Designing a minibinder against a PIN domain protein

The binder covers a mostly helical surface of a PIN domain protein from Candidatus Methanofastidiosa, where hydrophobic side chains lie among polar and charged ones. It has 71 residues and initially touches the target mainly through its first and third helices. Nothing here is measured: every structure and outcome is a computed prediction.

Target sequence: MFGFIDTIVISETYFNYIKILASDKFGLSLLEVVTTLKKNPDLLETIDIDPVDKLFEIDNIRLLTVNNQKDIKEFIAKYKLLPNDAIHAACCKEYNVINIATNDSDFNRVDFLNTWSP

Starting binder: SLSFIEFLKSIAKKIVESIDDDDDEEINKFLDEIAKLAEELEEEDDDDEAEEIAIKLLKALIGLIKALERR

The two are predicted to dock like this:
Amino acid sequence: MFGFIDTIVISETYFNYIKILASDKFGLSLLEVVTTLKKNPDLLETIDIDPVDKLFEIDNIRLLTVNNQKDIKEFIAKYKLLPNDAIHAACCKEYNVINIATNDSDFNRVDFLNTWSP
Amino acid sequence: SLSFIEFLKSIAKKIVESIDDDDDEEINKFLDEIAKLAEELEEEDDDDEAEEIAIKLLKALIGLIKALERR
């Protein structure tokens, strides 16, 4: 069970919801949304992402933020993790989370984590 | 990403366990859709297809939240 989130999960959730709303409102494919919003940033004023905040409130989910950027760089090198995965691992270390539920086998290389397949 | 997908699976499981059924037809429609999409997401092995299912699940979860706010 995943009882906490980090800033990467938050960012992806907002961005995916923006894509959904822009696709619906402007008749765009999900691939076209990024290009269109970059060319016409005022369109963001018409997109209401407030409902995402309610999603984060459902389970009293704790936001975990990486405060030590050196850990991210170290974990890319040490555990051969791509940056987003290194952020997740660094977050786990900073908050002393040892047990994670994931199907991503890349985390098996992280010696301080116990990974569990859901 | 996988972390996004696992976040949505966690939320969907919590909702389905907490709200089994409801008198409101619209709420039950969203609950049924969330349960179906969560099951499809658990069974999907292709990363691109899993992300597509997760986006649909996100839309359904937000739809449920909006419906709950209206009653």
């Amino acid at each position: 069970m995943f009882g906490f989130i980090d800033t990467i999960v938050i960012s992806e959730t907002y961005f995916n919801y923006i894509k959904i709303l822009a696709s619906d409102k402007f008749g765009l494919s999900l691939l076209e949304v990024v290009t269109t919003l970059k060319k016409n940033p005022d369109l963001l004023e018409t997109i209401d992402i407030d409902p995402v905040d309610k999603l984060f409130e459902i389970d009293n989910i704790r936001l975990l933020t990486v405060n030590n950027q050196k850990d991210i760089k170290e974990f890319i090198a040490k555990y051969k993790l791509l940056p987003n995965d290194a952020i997740h691992a660094a977050c786990c270390k900073e908050y002393n989370v040892i047990n994670i539920a994931t199907n991503d086998s890349d985390f098996n290389r992280v010696d301080f984590l116990n990974t569990w397949s859901p | 990403s996988l972390s996004f997908i696992e976040f949505l699976k966690s939320i969907a499981k919590k909702i389905v366990e907490s709200i089994d059924d409801d008198d409101d037809e619209e709420i039950n429609k969203f609950l049924d859709e969330i349960a179906k999409l969560a099951e499809e997401l658990e069974e999907e092995d292709d990363d691109d297809e899993a992300e597509e299912i997760a986006i649909k699940l996100l839309k359904a979860l937000i739809g449920l939240i909006k419906a709950l706010e209206r009653r």

Each candidate adds mutations to the template, the best design so far. Mutations always refer to the binder.

1. F7M, I65L and E69T alter both contacting helices. In the first, Phe7 packs against the target's Ile5, Val9, Leu55, Phe56 and Ile61; in the third, Ile65 touches target Lys54 and Leu55, and Glu69 forms a salt bridge with that lysine. The predicted interface is worse than the template's. No reliable bound arrangement emerges, so losing the aromatic ring or the charge pair is only a possible cause.

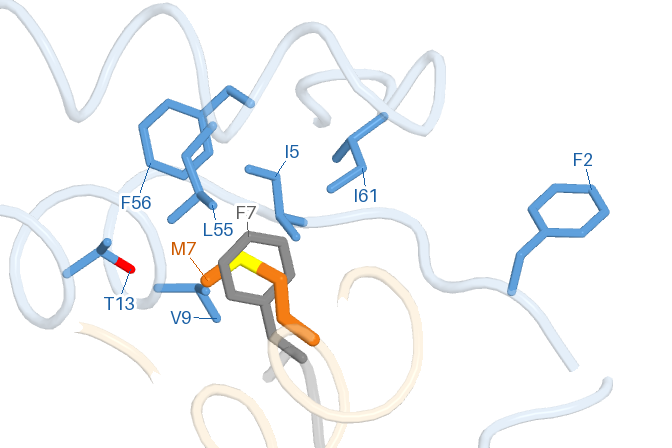
F7M beside target Ile5, Val9, Leu55, Phe56 and Ile61, with the old side chain gray, the new one orange and target residues blue. These views use one predicted model apiece and draw its polar contacts as dashes; some don't hold up in repeat predictions, and the text doesn't count them.

2. F4W, E6N and K14R lie in the first helix. Phe4 rests on target Glu12, Thr13 and Asn16, Glu6 grazes target Thr102 and Asn103, and Lys14 pairs with target Asp59. Predicted affinity rises, and this becomes the template. Trp4 adds a backbone hydrogen bond to target Glu12 and Asn6 bonds to target Thr102, while Arg14 loses the salt bridge. The new bonds may outweigh that loss.

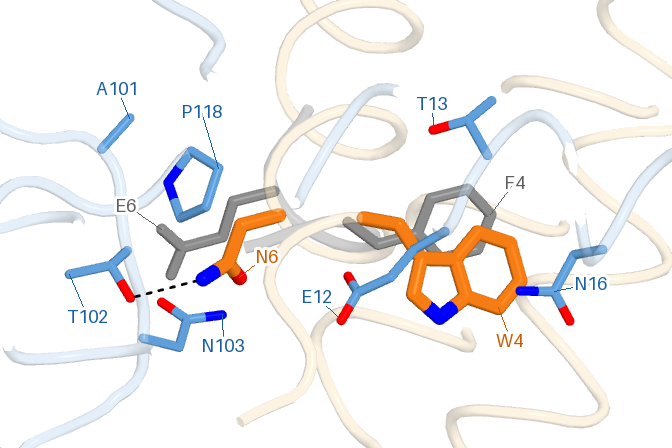
F4W and E6N near target Glu12, Thr13, Asn16 and Thr102.

3. N6L, F7S and K9H replace first-helix residues that touch, respectively, the target's Thr102, its hydrophobic cluster around Val9, and its Pro118. This binder is predicted to stick less well than the template. It cannot be placed with confidence. Serine would plausibly leave the cluster unfilled, and leucine cannot keep the side-chain hydrogen bond.

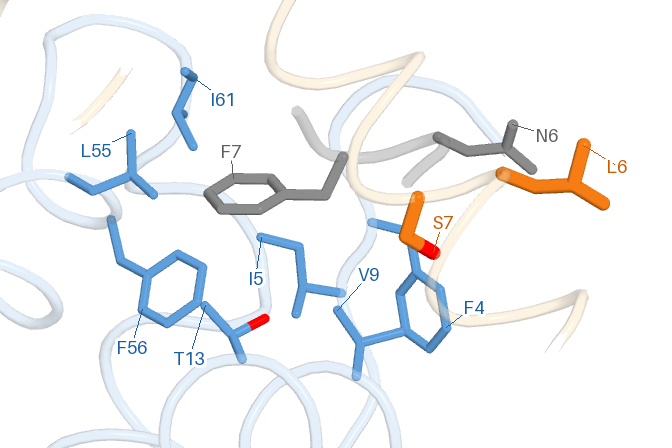
F7S and N6L with target Ile5, Val9, Leu55 and Phe56.

4. F7N, I11V and K13R also fall in the first helix. Phe7 fills the hydrophobic cluster, Ile11 touches target Ile58, and Lys13 brushes target Pro118. Expected affinity stands below the template's. Asn7 retains only target Val9, Val11 shifts to target Leu55 and Asp59, and Arg13 makes no lasting contact. A small polar residue probably suits the cluster poorly.

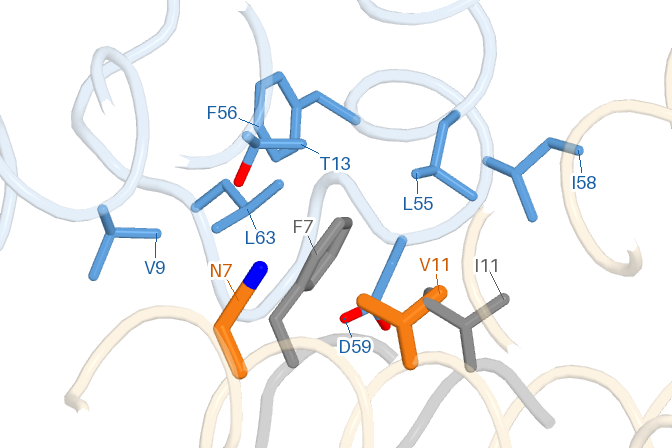
F7N and I11V near target Val9, Leu55, Phe56 and Asp59.

5. S3F replaces a serine early in the first helix that hydrogen-bonds to target Glu12 and His88. In the model it leaves the binder better at binding, and it is carried forward. Phe3 packs against the target's His88, Ile100, Thr102 and Phe107. Burying a ring in this partly aromatic pocket apparently repays the hydrogen bonds lost here and nearby.

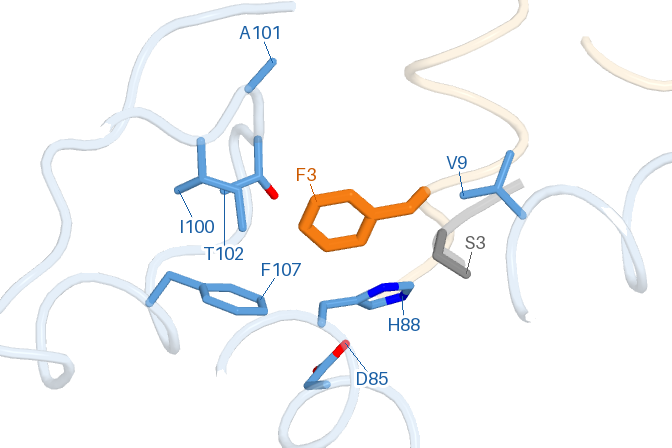
S3F among target His88, Ile100, Thr102 and Phe107.

6. D21P changes a loop residue with no stable target contact. The predicted interface is about as good as the template's, which stays. Proline also remains off the target, probably explaining the indifference.

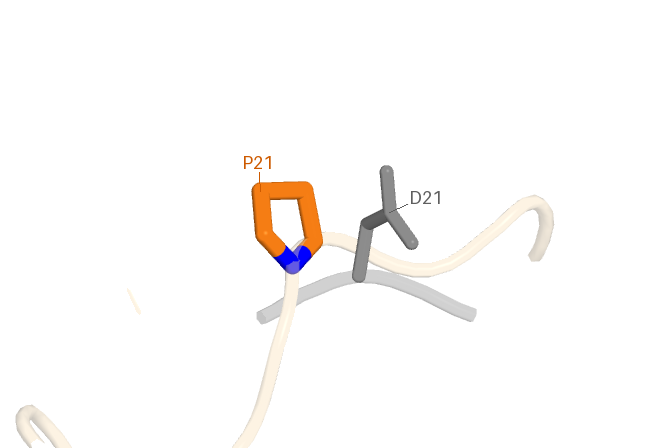
D21P, with no target residue close enough to draw.

7. E42S and I65V shorten two side chains. Glu42, in the second helix, skims target Ser117 and Pro118, while Ile65 packs against target Lys54 and Leu55. Predicted affinity holds steady, and neither mutation is kept. Ser42 leaves the interface and Val65 retains only the lysine, suggesting that the lost contacts matter little.

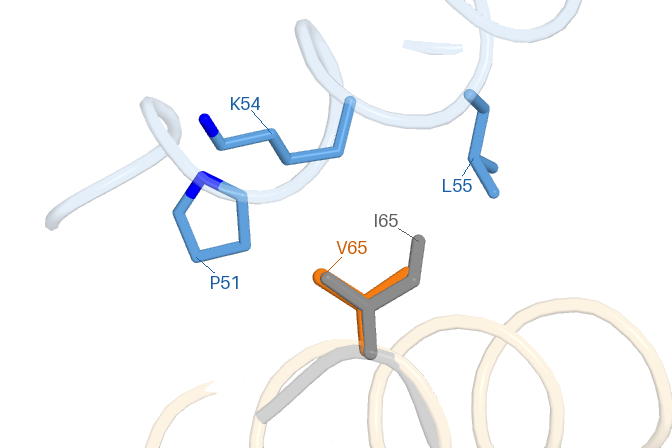
I65V beside target Pro51, Lys54 and Leu55.

8. L2R, E42S and I55L touch all three helices. Leu2 has no steady partner, Glu42 is marginal, and the binder's Ile55 rests on target Ile20 and Leu30. The candidate is expected to bind less well than the template. Arg2 and Ser42 find no partner, and the new leucine contacts target Asn16 and Ile20. Binder Ser1 loses its contacts with target Asp85 and Asp104, so a disturbed chain end may be responsible.

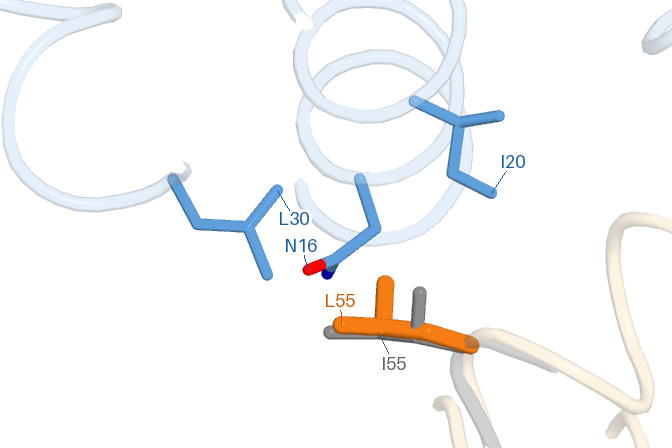
I55L near target Asn16, Ile20 and Leu30.

9. E42S, K56R and I65V combine candidate 7's mutations with a change at Lys56, a third-helix residue without steady target contact. Computed affinity stands level with the template's, so nothing is carried forward. Arg56 stays clear of the target and Val65 again touches only target Lys54. Exchanging positive residues away from the interface seems harmless.

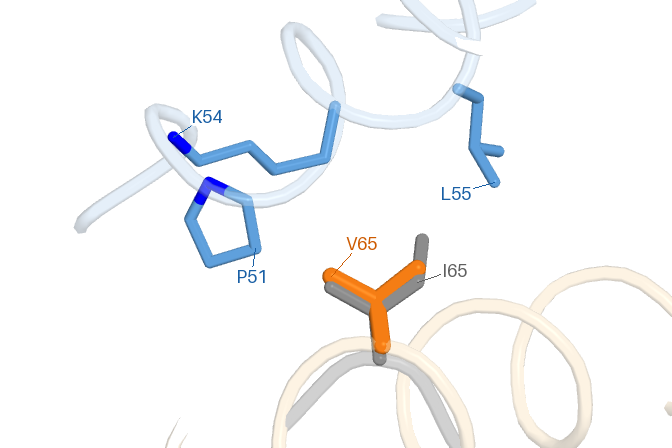
I65V with target Pro51, Lys54 and Leu55.

10. I11M, E51Y and L68R alter the first and third helices. Ile11 touches target Ile58, Glu51 hardly reaches target Asn16, and Leu68 has no regular partner. The model indicates better binding, making this the template. Met11 packs against target Leu55 and Asp59, Tyr51 packs against and hydrogen-bonds to target Asn16, and Arg68 reaches target Ile58. Broader coverage likely helps, though no single mutation can be credited.

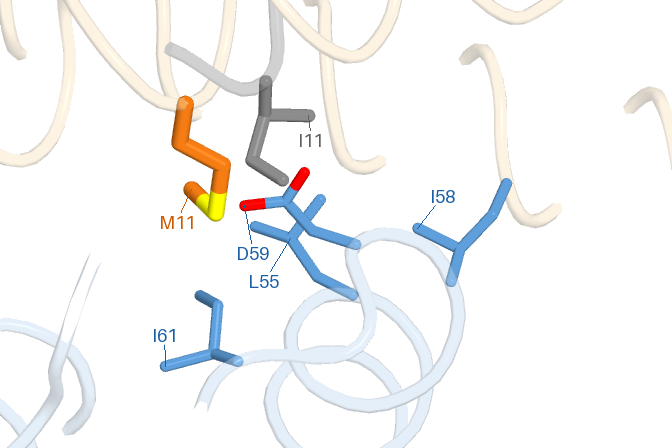
I11M near target Leu55, Ile58, Asp59 and Ile61.

11. F3V, M11F and I55A resize three hydrophobic residues. Phe3 now touches target Val9, His88 and Phe107, Met11 meets target Leu55 and Asp59, and binder Ile55 meets target Asn16 and Ile20. The predicted interface is far worse than the template's. Phe11 packs against target Leu55, Ile58 and Ile61, but Val3 loses target Val9 and Ala55 scarcely reaches target Ile20. The two smaller side chains probably leave gaps.

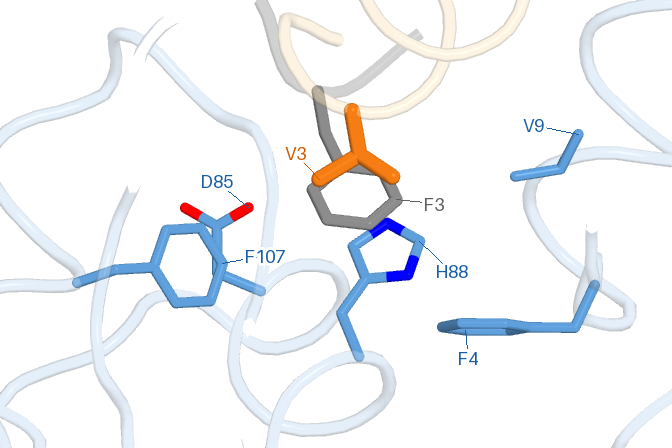
F3V near target Val9, His88 and Phe107.

12. L2W and I62Q replace Leu2, now against target Asp104, and third-helix Ile62, which sits among target Tyr17, Pro51, Val52 and Leu55. Predicted affinity falls sharply. Trp2 adds contact with target Asn103, but Gln62 keeps only the tyrosine. A polar amide is likely a poor match for this hydrophobic patch.

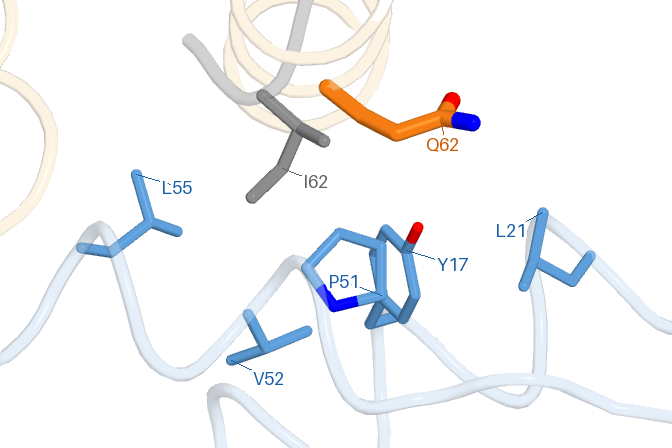
I62Q beside target Tyr17, Pro51, Val52 and Leu55.

13. F3Q, N6A and R68W change the pocket-filling Phe3, the Asn6 bonded to target Thr102, and the Arg68 resting on target Ile58. This binder is predicted to stick far less well than the template. Gln3 hydrogen-bonds to target Thr102 and the backbone of target Ala101, Ala6 keeps packing but loses its bond, and Trp68 has no steady contact. Polar bonds seem a poor substitute for the buried ring.

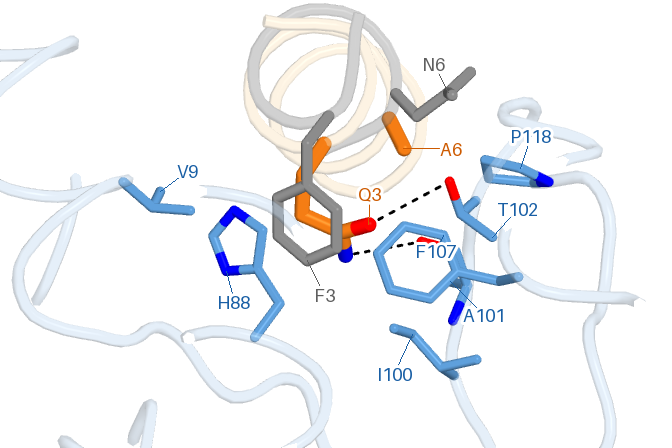
F3Q and N6A near target His88, Ala101, Thr102 and Pro118.

14. I55L and I65V are conservative third-helix mutations. Binder Ile55 touches target Asn16 and Ile20, and Ile65 touches target Lys54, Leu55 and Ile58. Expected affinity stands above the template's, and both are kept. The new leucine also reaches target Leu30, while Val65 gives up target Ile58. That extra reach may help, but I55L also appears in the weaker candidate 8, where it lacks this contact, so any benefit probably depends on context.

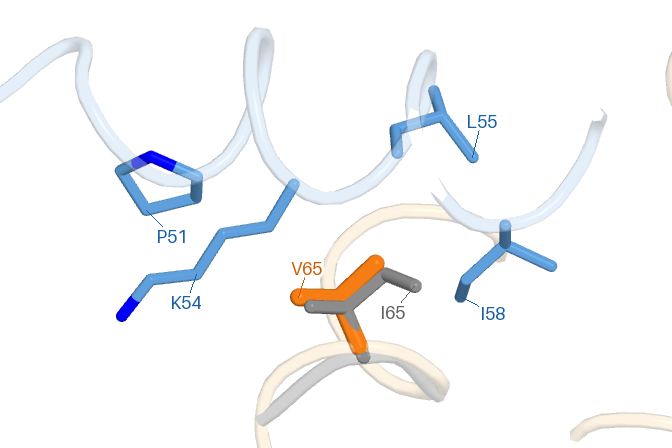
I65V near target Lys54, Leu55 and Ile58.

15. I62F and E69D replace the isoleucine in the patch around target Tyr17 and the glutamate paired with target Lys54. In the model, they leave the binder worse at binding. Both new residues keep the same partners, salt bridge included, so the contacts do not explain the decline.

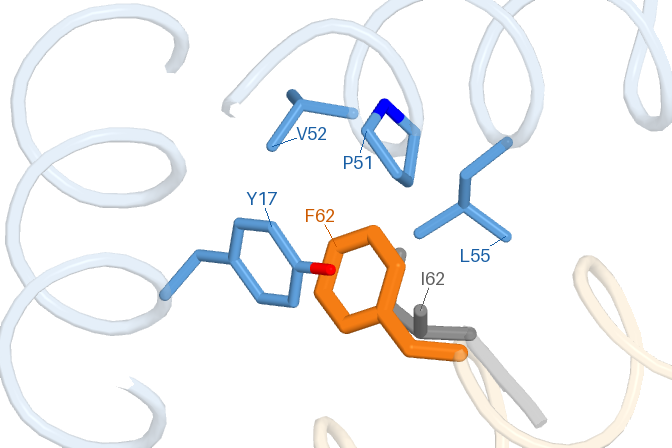
I62F among target Tyr17, Pro51, Val52 and Leu55.

16. V65A trims the valine against target Lys54 and Leu55. The predicted interface roughly equals that of the template, which is retained. Alanine reaches both residues, suggesting that bulk is unnecessary here.

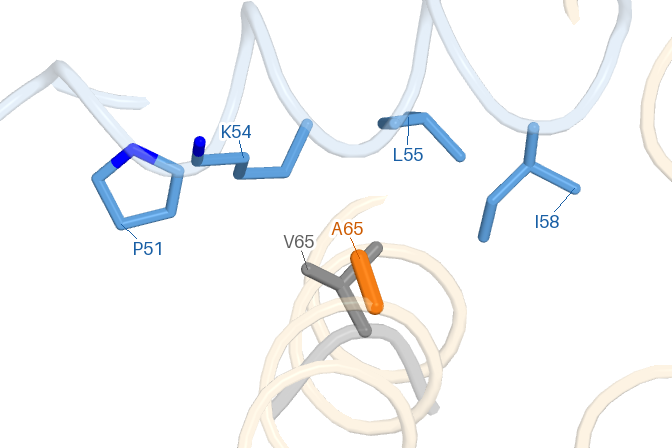
V65A beside target Lys54 and Leu55.

17. F3N, L61M and I62F change Phe3 in its pocket, third-helix Leu61 against target Leu55, and Ile62 in its patch. Predicted affinity drops steeply. Met61 and Phe62 keep their predecessors' partners, whereas Asn3 hydrogen-bonds to target Asp85 and His88 but loses target Val9 and Phe107. The underfilled pocket is a likely cause, although Phe62 may contribute.

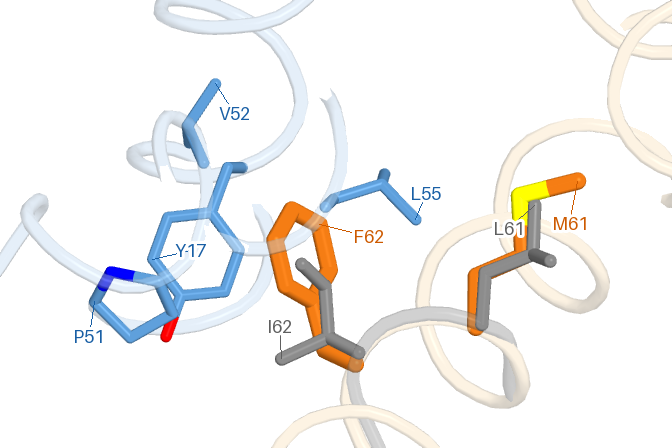
I62F and L61M with target Tyr17, Pro51, Val52 and Leu55.

The best design is candidate 14, carrying S3F, F4W, E6N, I11M, K14R, E51Y, I55L, I65V and L68R. It has a confidently modelled interface and is predicted to bind far better than the starting binder.

Final binder: SLFWINFLKSMAKRIVESIDDDDDEEINKFLDEIAKLAEELEEEDDDDEAYEIALKLLKALIGLVKARERR

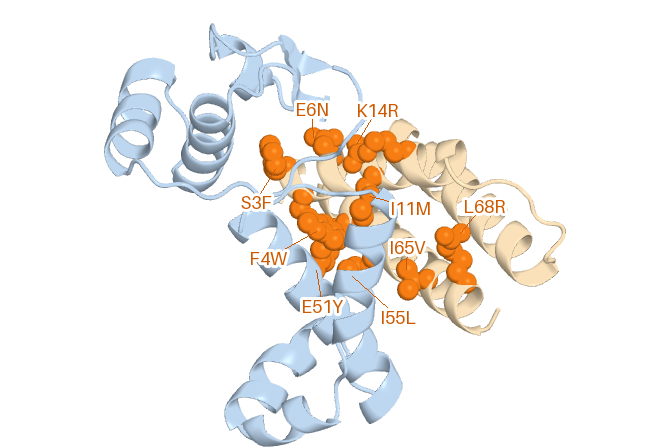
The final complex, with the target pale blue, the binder pale orange and side chains that differ from the start as orange spheres.

The predictions favor three well-filled hydrophobic sites: binder Phe3 against target Val9, His88 and Phe107; binder Phe7 against target Ile5, Val9, Phe56 and Ile61; and binder Ile62 against target Tyr17, Pro51, Val52 and Leu55. Only Phe3's benefit is isolated by a single mutation. The binder's Met11, Leu55 and Leu58 extend the nonpolar packing.

Around these, the favored design places Trp4 and Tyr51, aromatics able to hydrogen-bond, by target Thr13 and Asn16, and the amide of Asn6 by target Thr102. Its Arg14, Lys59 and Glu69 complement the charges of target Asp59, Asp24 and Lys54, respectively. Binder position 65 tolerates a small side chain, and the changes tried at 21, 42 and 56 appear to matter little. The predictions argue against small or polar residues at binder positions 3 and 7, glutamine or phenylalanine at 62, and possibly alanine at 55, although each is tried only alongside other mutations.